The binder covers a mostly helical surface of Importin 13, a nuclear transport receptor, where a strip of leucines and valines is bordered by polar and charged side chains. All effects on binding described here are predictions from evaluating modelled complexes, so neither the structures nor the outcomes have been measured.

Target sequence: MSPLTPPLGVLACSLQTELLPHCGDIPRVGQVVQEDGKLLLQAVLEAIGGQSSRSLMDQFADVLFSLNKHCFALLTVWLKEVLQPPGFPSSRVSAEQKETFSQQILRERVNKRRVKEIVKEFTLLCRGLHGTEYAAEY

Starting binder: MSEEDKKRLLIYGLTFMAFVAQMSKKGQKKVADRVAKRASPEVLKAFFVGSIMLQSQDLSPEVRKALEKKSDEELEKILFKRADEVIEEMRKQ

In the starting model, the binder's helix 1 rests M17 and V20 against the target's L11 and L15. Helix 2 runs past the target's E18 and H22 toward R28. Helix 3 lays L44, F47, F48 and I52 along the nonpolar strip, while its K45 pairs with the target's E35 and D36, and its S51 and Q55 hydrogen-bond to the target's Q16. Every substitution is in the binder, and each design is built on and compared with the running best, initially the starting binder.

## Design 1: L44Y+D58P

L44Y+D58P is predicted to be very harmful. The binder's L44 sits in helix 3 against the target's L19, R28, V29 and V32, while loop residue D58 only grazes the target's L8. The variant cannot be placed reliably. Tyrosine may be too bulky for the leucine's site, or proline may distort the loop.

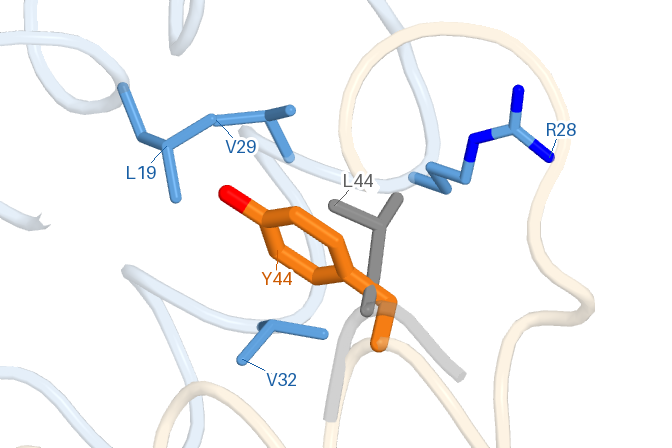
L44Y beside the target's L19, R28, V29 and V32, with the old side chain in gray, the new one in orange and target residues in blue. The close-ups each come from a single predicted structure, whose polar contacts are dashed; the text follows the consensus of the predictions, so the two can differ.

## Design 2: K37R+L54G

With K37R+L54G, the binder is predicted to bind better. In helix 2, R37 keeps the lysine's backbone hydrogen bond to the target's R28 and adds contact with the target's I26. In helix 3, glycine gives up most of the leucine's contact with the target's L8, and the binder's A32 and A36 also loosen against the target's E18 and H22. Arginine's reach may help, but the credit cannot be divided. This becomes the running best.

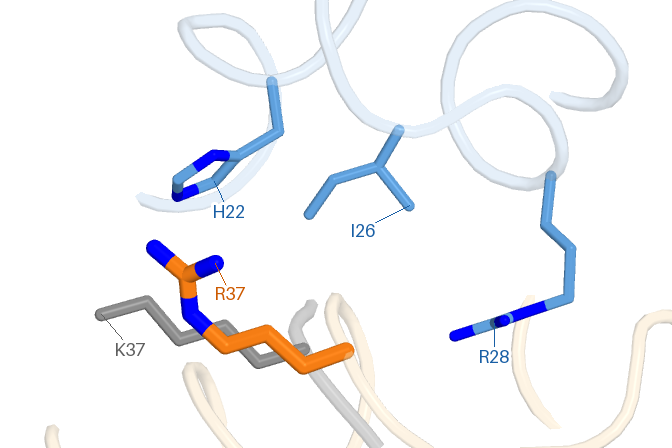
K37R with the target's H22, I26 and R28.

## Design 3: L14A

L14A is predicted to bind worse. Neither leucine nor alanine at this helix 1 position makes lasting contact with the target, so the interface offers no explanation. The leucine may support the binder's own fold.

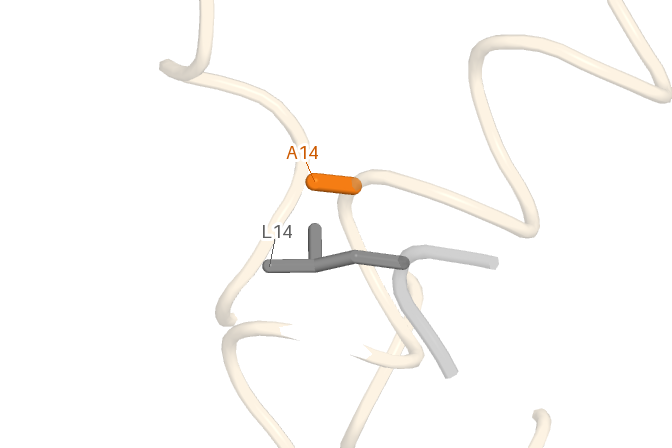
L14A, with no target residue near enough to be drawn.

## Design 4: G54N+Q57V

The prediction for G54N+Q57V is that it is harmful. The binder's N54, like the glycine, only skims the target's L8. In the loop after helix 3, V57 presses on L8 where glutamine merely brushed it, and the binder's M17 now reaches L8 too. The added nonpolar contact brings no net benefit, and the contacts do not show why.

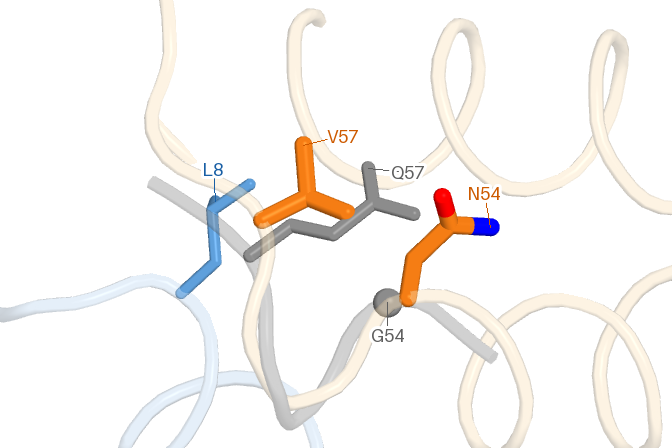
Q57V and G54N near the target's L8.

## Design 5: M17G+I52R

M17G+I52R is predicted to bind much worse, and no dependable complex emerges. Glycine removes the helix 1 side chain that covers the target's L11, A12 and L15, and it is a poor helix former. Arginine puts a charge where the binder's I52 meets the target's L39 and L40. Either could spoil a hydrophobic contact.

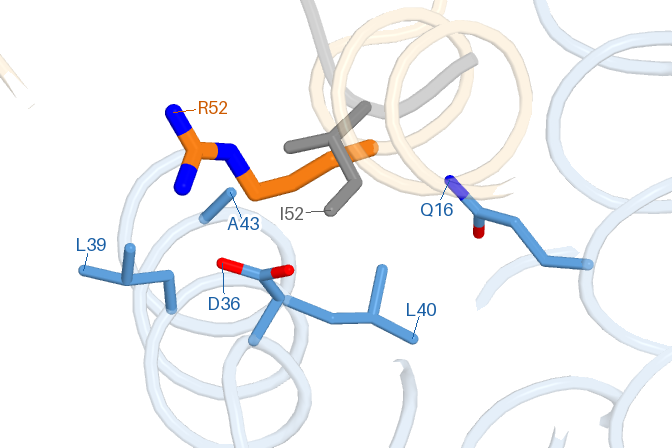
I52R among the target's Q16, D36, L39, L40 and A43.

## Design 6: K45H+F47W+S51I+R64T

Together, K45H+F47W+S51I+R64T are predicted to be severely harmful. In helix 3, the binder's K45 forms salt bridges with the target's E35 and D36, F47 lies on the target's L15 and L19, and S51 hydrogen-bonds to the target's Q16. R64, in helix 4, lightly meets the target's T5.

The variant's placement is uncertain. Histidine is mostly uncharged, tryptophan needs more room and isoleucine has no hydroxyl, so there are several plausible causes.

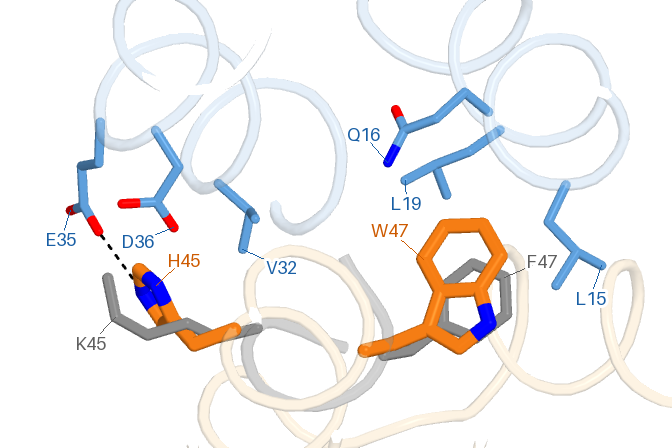
K45H and F47W with the target's L15, Q16, L19, V32, E35 and D36.

## Design 7: A32E+Q57E

Much worse binding is predicted for A32E+Q57E. The binder's A32, in helix 2, sits just off the target's L15 and E18, and its Q57 is at the edge of the target's L8 and G9. Without a trustworthy model of the variant, repulsion between the new E32 and the target's E18 is only a reasonable guess.

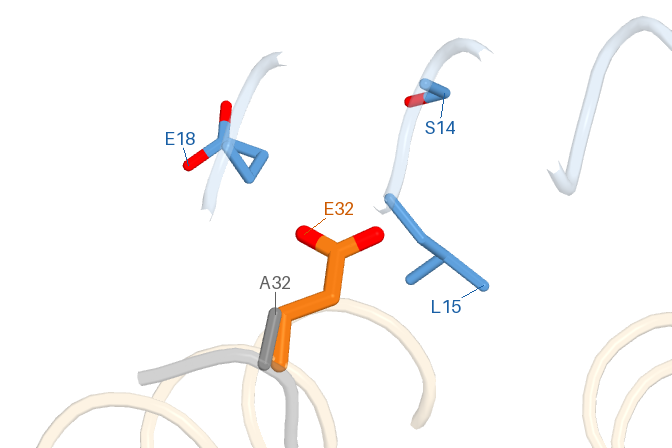
A32E near the target's S14, L15 and E18.

## Design 8: Q55A

Q55A alone is predicted to be very harmful, leaving no well-defined binding mode. The binder's Q55, late in helix 3, hydrogen-bonds to the target's Q16, which the alanine side chain cannot do. The glutamine probably fixes this end of the helix through both its polar tip and the space it fills.

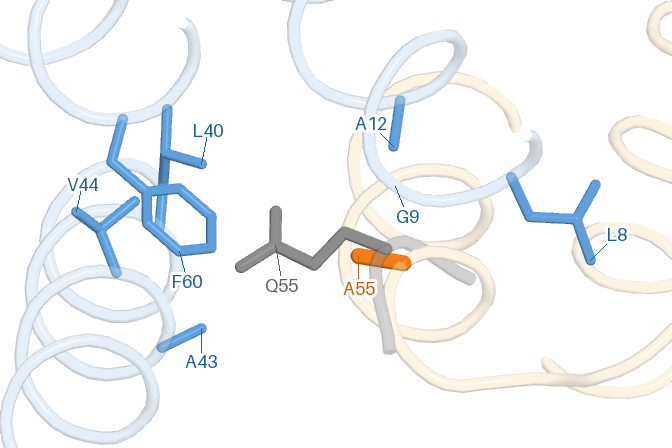
Q55A with the target's L8, G9, A12, L40, A43, V44 and F60.

## Design 9: F48L

F48L is predicted to bind far worse. From the middle of helix 3, the binder's F48 fits among the target's L19, V32, V33, D36, G37 and L40. Leucine is also hydrophobic, yet the variant has no convincing docked position. The site appears to need the size and flat shape of the ring, which can lie close to the target's glycine.

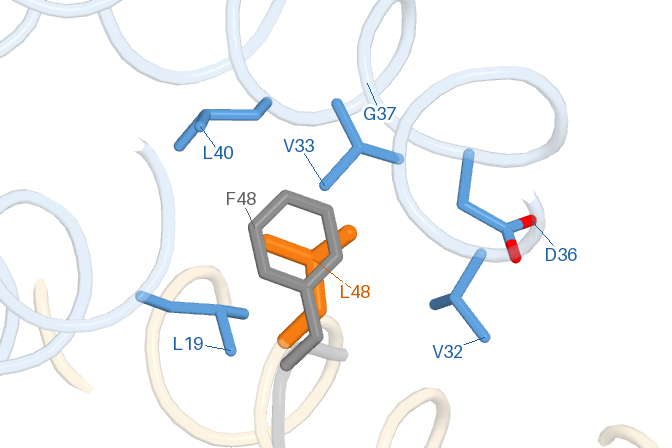
F48L among the target's L19, V32, V33, D36, G37 and L40.

## Design 10: K29L+R38M+F47Y+R64W

The combination K29L+R38M+F47Y+R64W is predicted to be highly harmful, and its complex is unresolved. K29L removes the helix 2 salt bridge to the target's E18, and F47Y brings a hydroxyl toward the target's L15 and L19. The binder's R38 and R64 have only glancing contact with the target's R28 and T5, respectively. The lost bridge and the hydroxyl are natural suspects, though neither is isolated.

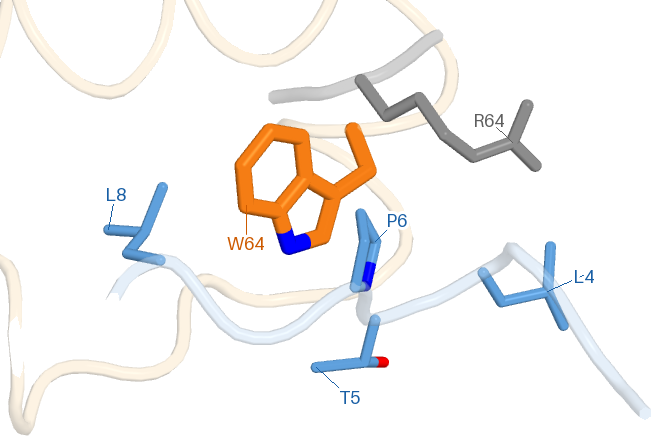
R64W beside the target's L4, T5, P6 and L8.

## Design 11: D33H+A36H+R37W+F48Q

D33H+A36H+R37W+F48Q is predicted to bind much worse, with no credible placement. In helix 2, the binder's D33 has no persistent target contact, A36 and R37 make backbone hydrogen bonds to the target's R28, and R37 also leans on the target's I26. F48Q puts a polar amide in the ring's largely nonpolar site. Given F48L, that might suffice, although the bulkier helix 2 could contribute.

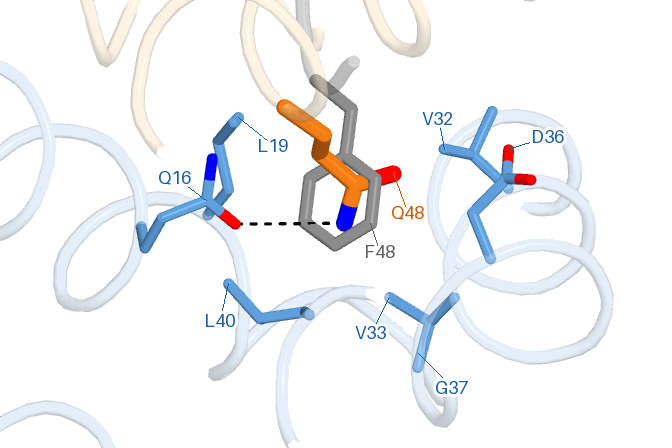
F48Q with the target's Q16, L19, V32, V33, D36, G37 and L40.

## Design 12: M17A+Q55P

For M17A+Q55P, the predicted effect is strongly harmful. Alanine is too short to cover the target's L11, A12 and L15 as methionine does. Proline cannot replace the glutamine's hydrogen bond to the target's Q16 and may bend helix 3. As with Q55A, no reliable complex forms, so this says little about M17A itself.

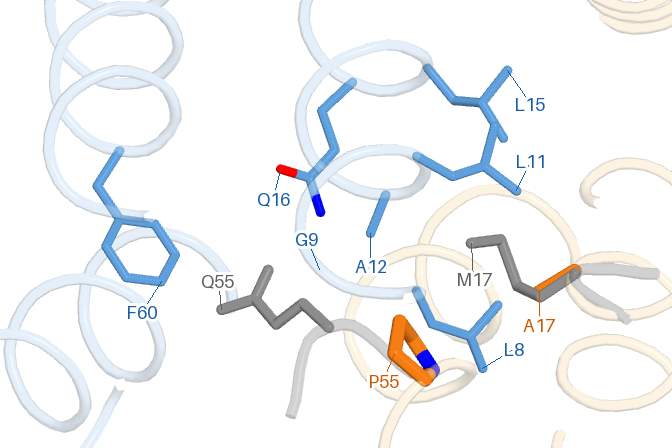
Q55P and M17A laid onto the earlier design's pose, with the target's L8, G9, L11, A12, L15, Q16 and F60.

## Design 13: K29R+R38S+V49L+L59H

K29R+R38S+V49L+L59H is predicted to bind worse. The binder's R29 keeps the positive charge but loses the salt bridge to the target's E18, and its P41 comes off the target's R28. Less changes elsewhere: S38 still grazes the target's R28, L49 still rests on the target's D36, and H59 remains marginal at the target's L8. The lost bridge is a plausible cause, suggesting that geometry matters along with charge.

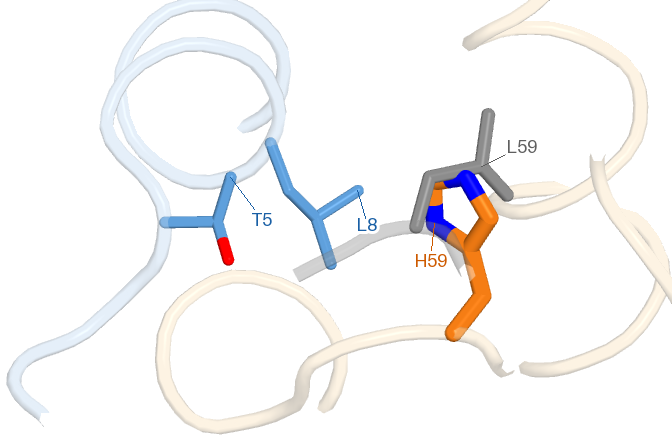
L59H near the target's T5 and L8.

## Design 14: Q28I+R37G+P41V+D58M

A large drop is predicted for Q28I+R37G+P41V+D58M, which is expected to bind far worse. The binder's residue 28, in helix 2, moves from the target's L11 to S14 and L15. G37 keeps the backbone bond to the target's R28 but loses I26, V41 touches the target's R28 and Q31, and M58 finds no regular partner.

The binder's A36 gains the target's H22, while its L44 loses the target's L19. This suggests a shifted fit, with no single substitution clearly responsible.

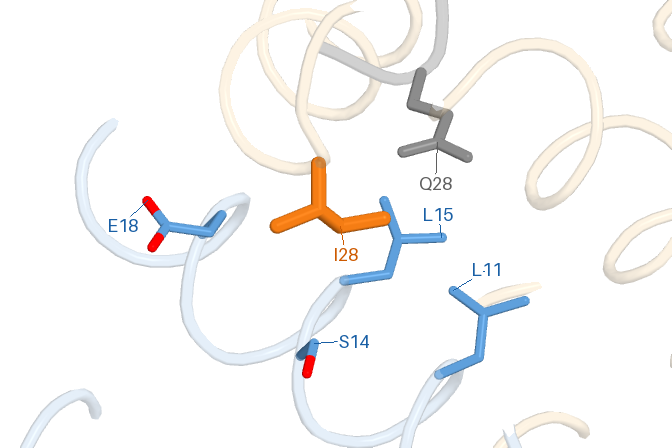
Q28I with the target's L11, S14, L15 and E18, the old binder laid onto the new pose.

## Design 15: K45F+D58Y

K45F+D58Y is predicted to do serious harm, and the model cannot settle on a complex. The binder's K45 lies across the target's V32 and ends at the acidic E35 and D36. Phenylalanine could cover the valine but cannot form salt bridges. Since the binder's D58 only skirts the target's P7 and L8, the lost charge seems the likelier cause.

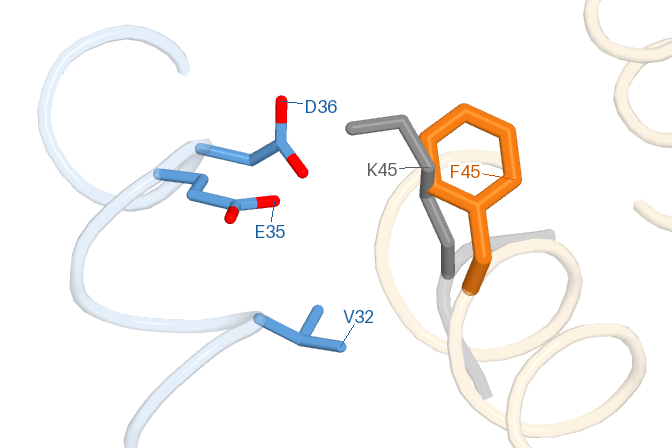
K45F beside the target's V32, E35 and D36.

## Design 16: G54N

On its own, G54N is predicted to be harmless, with about the same binding. Asparagine, like glycine, makes only faint contact with the target's L8. This points to Q57V, alone or in combination, as the problem in design 4. The running best keeps G54.

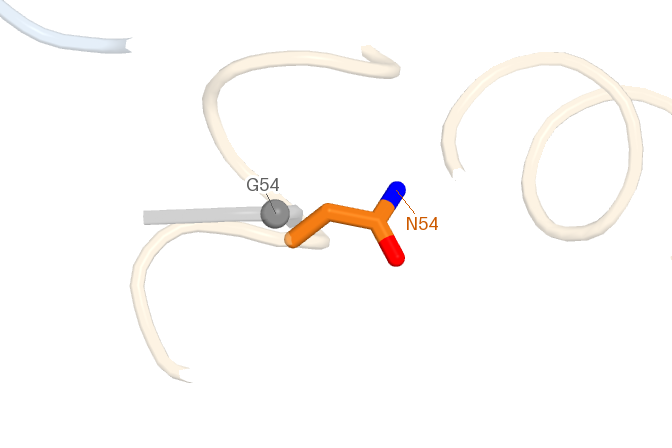
G54N, with no target residue close enough to appear.

## Design 17: A39G+P41R+V63L+I78M

A39G+P41R+V63L+I78M is predicted to be helpful. Early in helix 3, R41 trades the proline's contact with the target's R28 for a salt bridge to the target's E35. Loop residue G39 retains the backbone hydrogen bond to R28, and the binder's positions 63 and 78, in helices 4 and 5, stay off the interface.

The binder's A32 regains the target's E18, while A36 loses its bond to the target's R28 and L44 loses the target's L19. The new salt bridge is an appealing explanation, though not tested alone. All four substitutions join the running best.

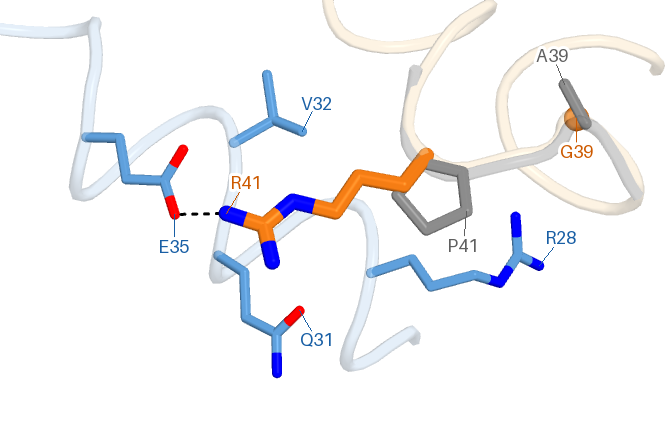
P41R and A39G with the target's R28, Q31, V32 and E35.

## Design 18: A36I

With A36I, the binder is predicted to bind much better. Alanine at this helix 2 position reaches only the target's H22, whereas isoleucine contacts E18, L19 and H22. The larger nonpolar side chain apparently fills spare room at the edge of the hydrophobic strip, outweighing the contact lost between the binder's A32 and the target's E18. A36I is carried forward.

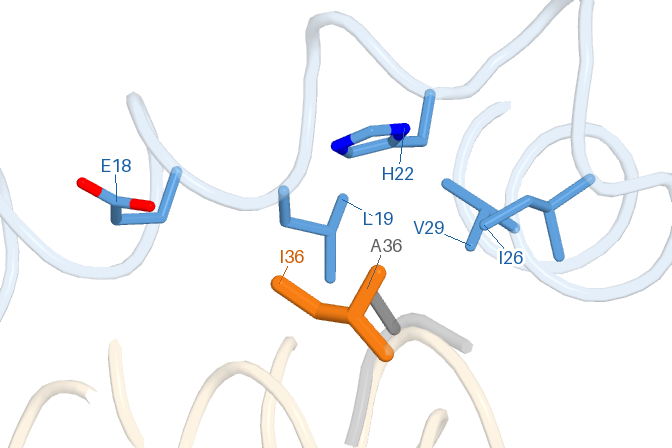
A36I among the target's E18, L19, H22, I26 and V29.

## Design 19: M17A+G39A+R41P+Q57I

M17A+G39A+R41P+Q57I is predicted to be very harmful. The binder's A17 loses the target's L11, A12 and L15 and only brushes L8. P41 returns to the target's R28, giving up the salt bridge to E35. A39 keeps its backbone bond to R28, and I57 stays peripheral to L8.

The binder's I36 gains a backbone bond to the target's R28 and its L59 settles on the target's L8, but these evidently do not compensate. The missing methionine and salt bridge may both matter.

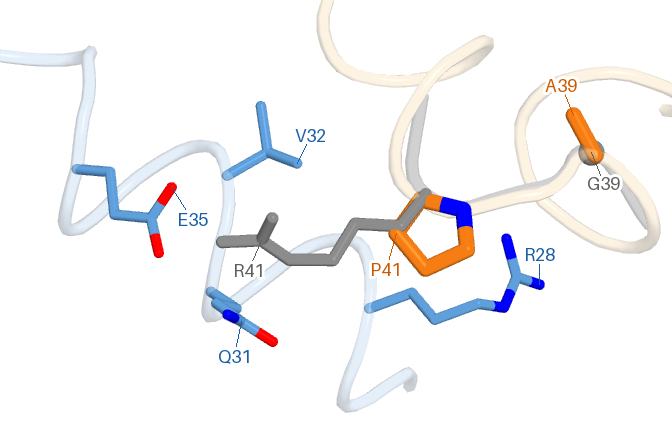
R41P and G39A with the target's R28, Q31, V32 and E35.

## The resulting binder

The best overall is design 18, carrying A36I+K37R+A39G+P41R+L54G+V63L+I78M. It is predicted to bind far better than the starting binder, and its interface is modelled with confidence.

Final sequence: MSEEDKKRLLIYGLTFMAFVAQMSKKGQKKVADRVIRRGSREVLKAFFVGSIMGQSQDLSPELRKALEKKSDEELEKMLFKRADEVIEEMRKQ

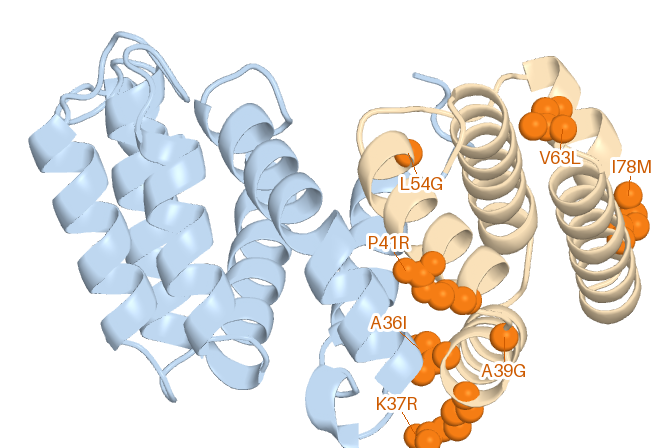
The whole final complex, with the target in pale blue, the binder in pale orange and side chains that differ from the start as orange spheres.

## What the target wants

The predictions favor closely fitted nonpolar side chains along the target's strip. The clearest cases, each backed by a single substitution, are the binder's F48, where leucine falls short, and I36, which improves greatly on alanine beside the target's L19 and H22. The binder's M17, L44, F47 and I52 complete this surface and look worth keeping, although they change only alongside other residues.

Around the strip, the predictions favor specific polar partners. Glutamine at binder position 55 hydrogen-bonds to the target's Q16, supported by S51, and in the final model its backbone also bonds to the target's G9. Positive side chains suit the acidic borders: the binder's K29 at the target's E18, and R41 and K45 at the target's E35 and D36. The binder's backbone at 37 and 39 holds the target's R28. Binder position 54 accepts glycine or asparagine.

The predictions argue against shrinking F48, Q55 or the noncontacting L14. More tentatively, they disfavor removing those positive charges, putting polar groups on the nonpolar face, or adding negative charge near the target's E18, which already has the binder's D33 close by. Extra hydrophobic contact at the target's L8 shows no predicted benefit in these designs.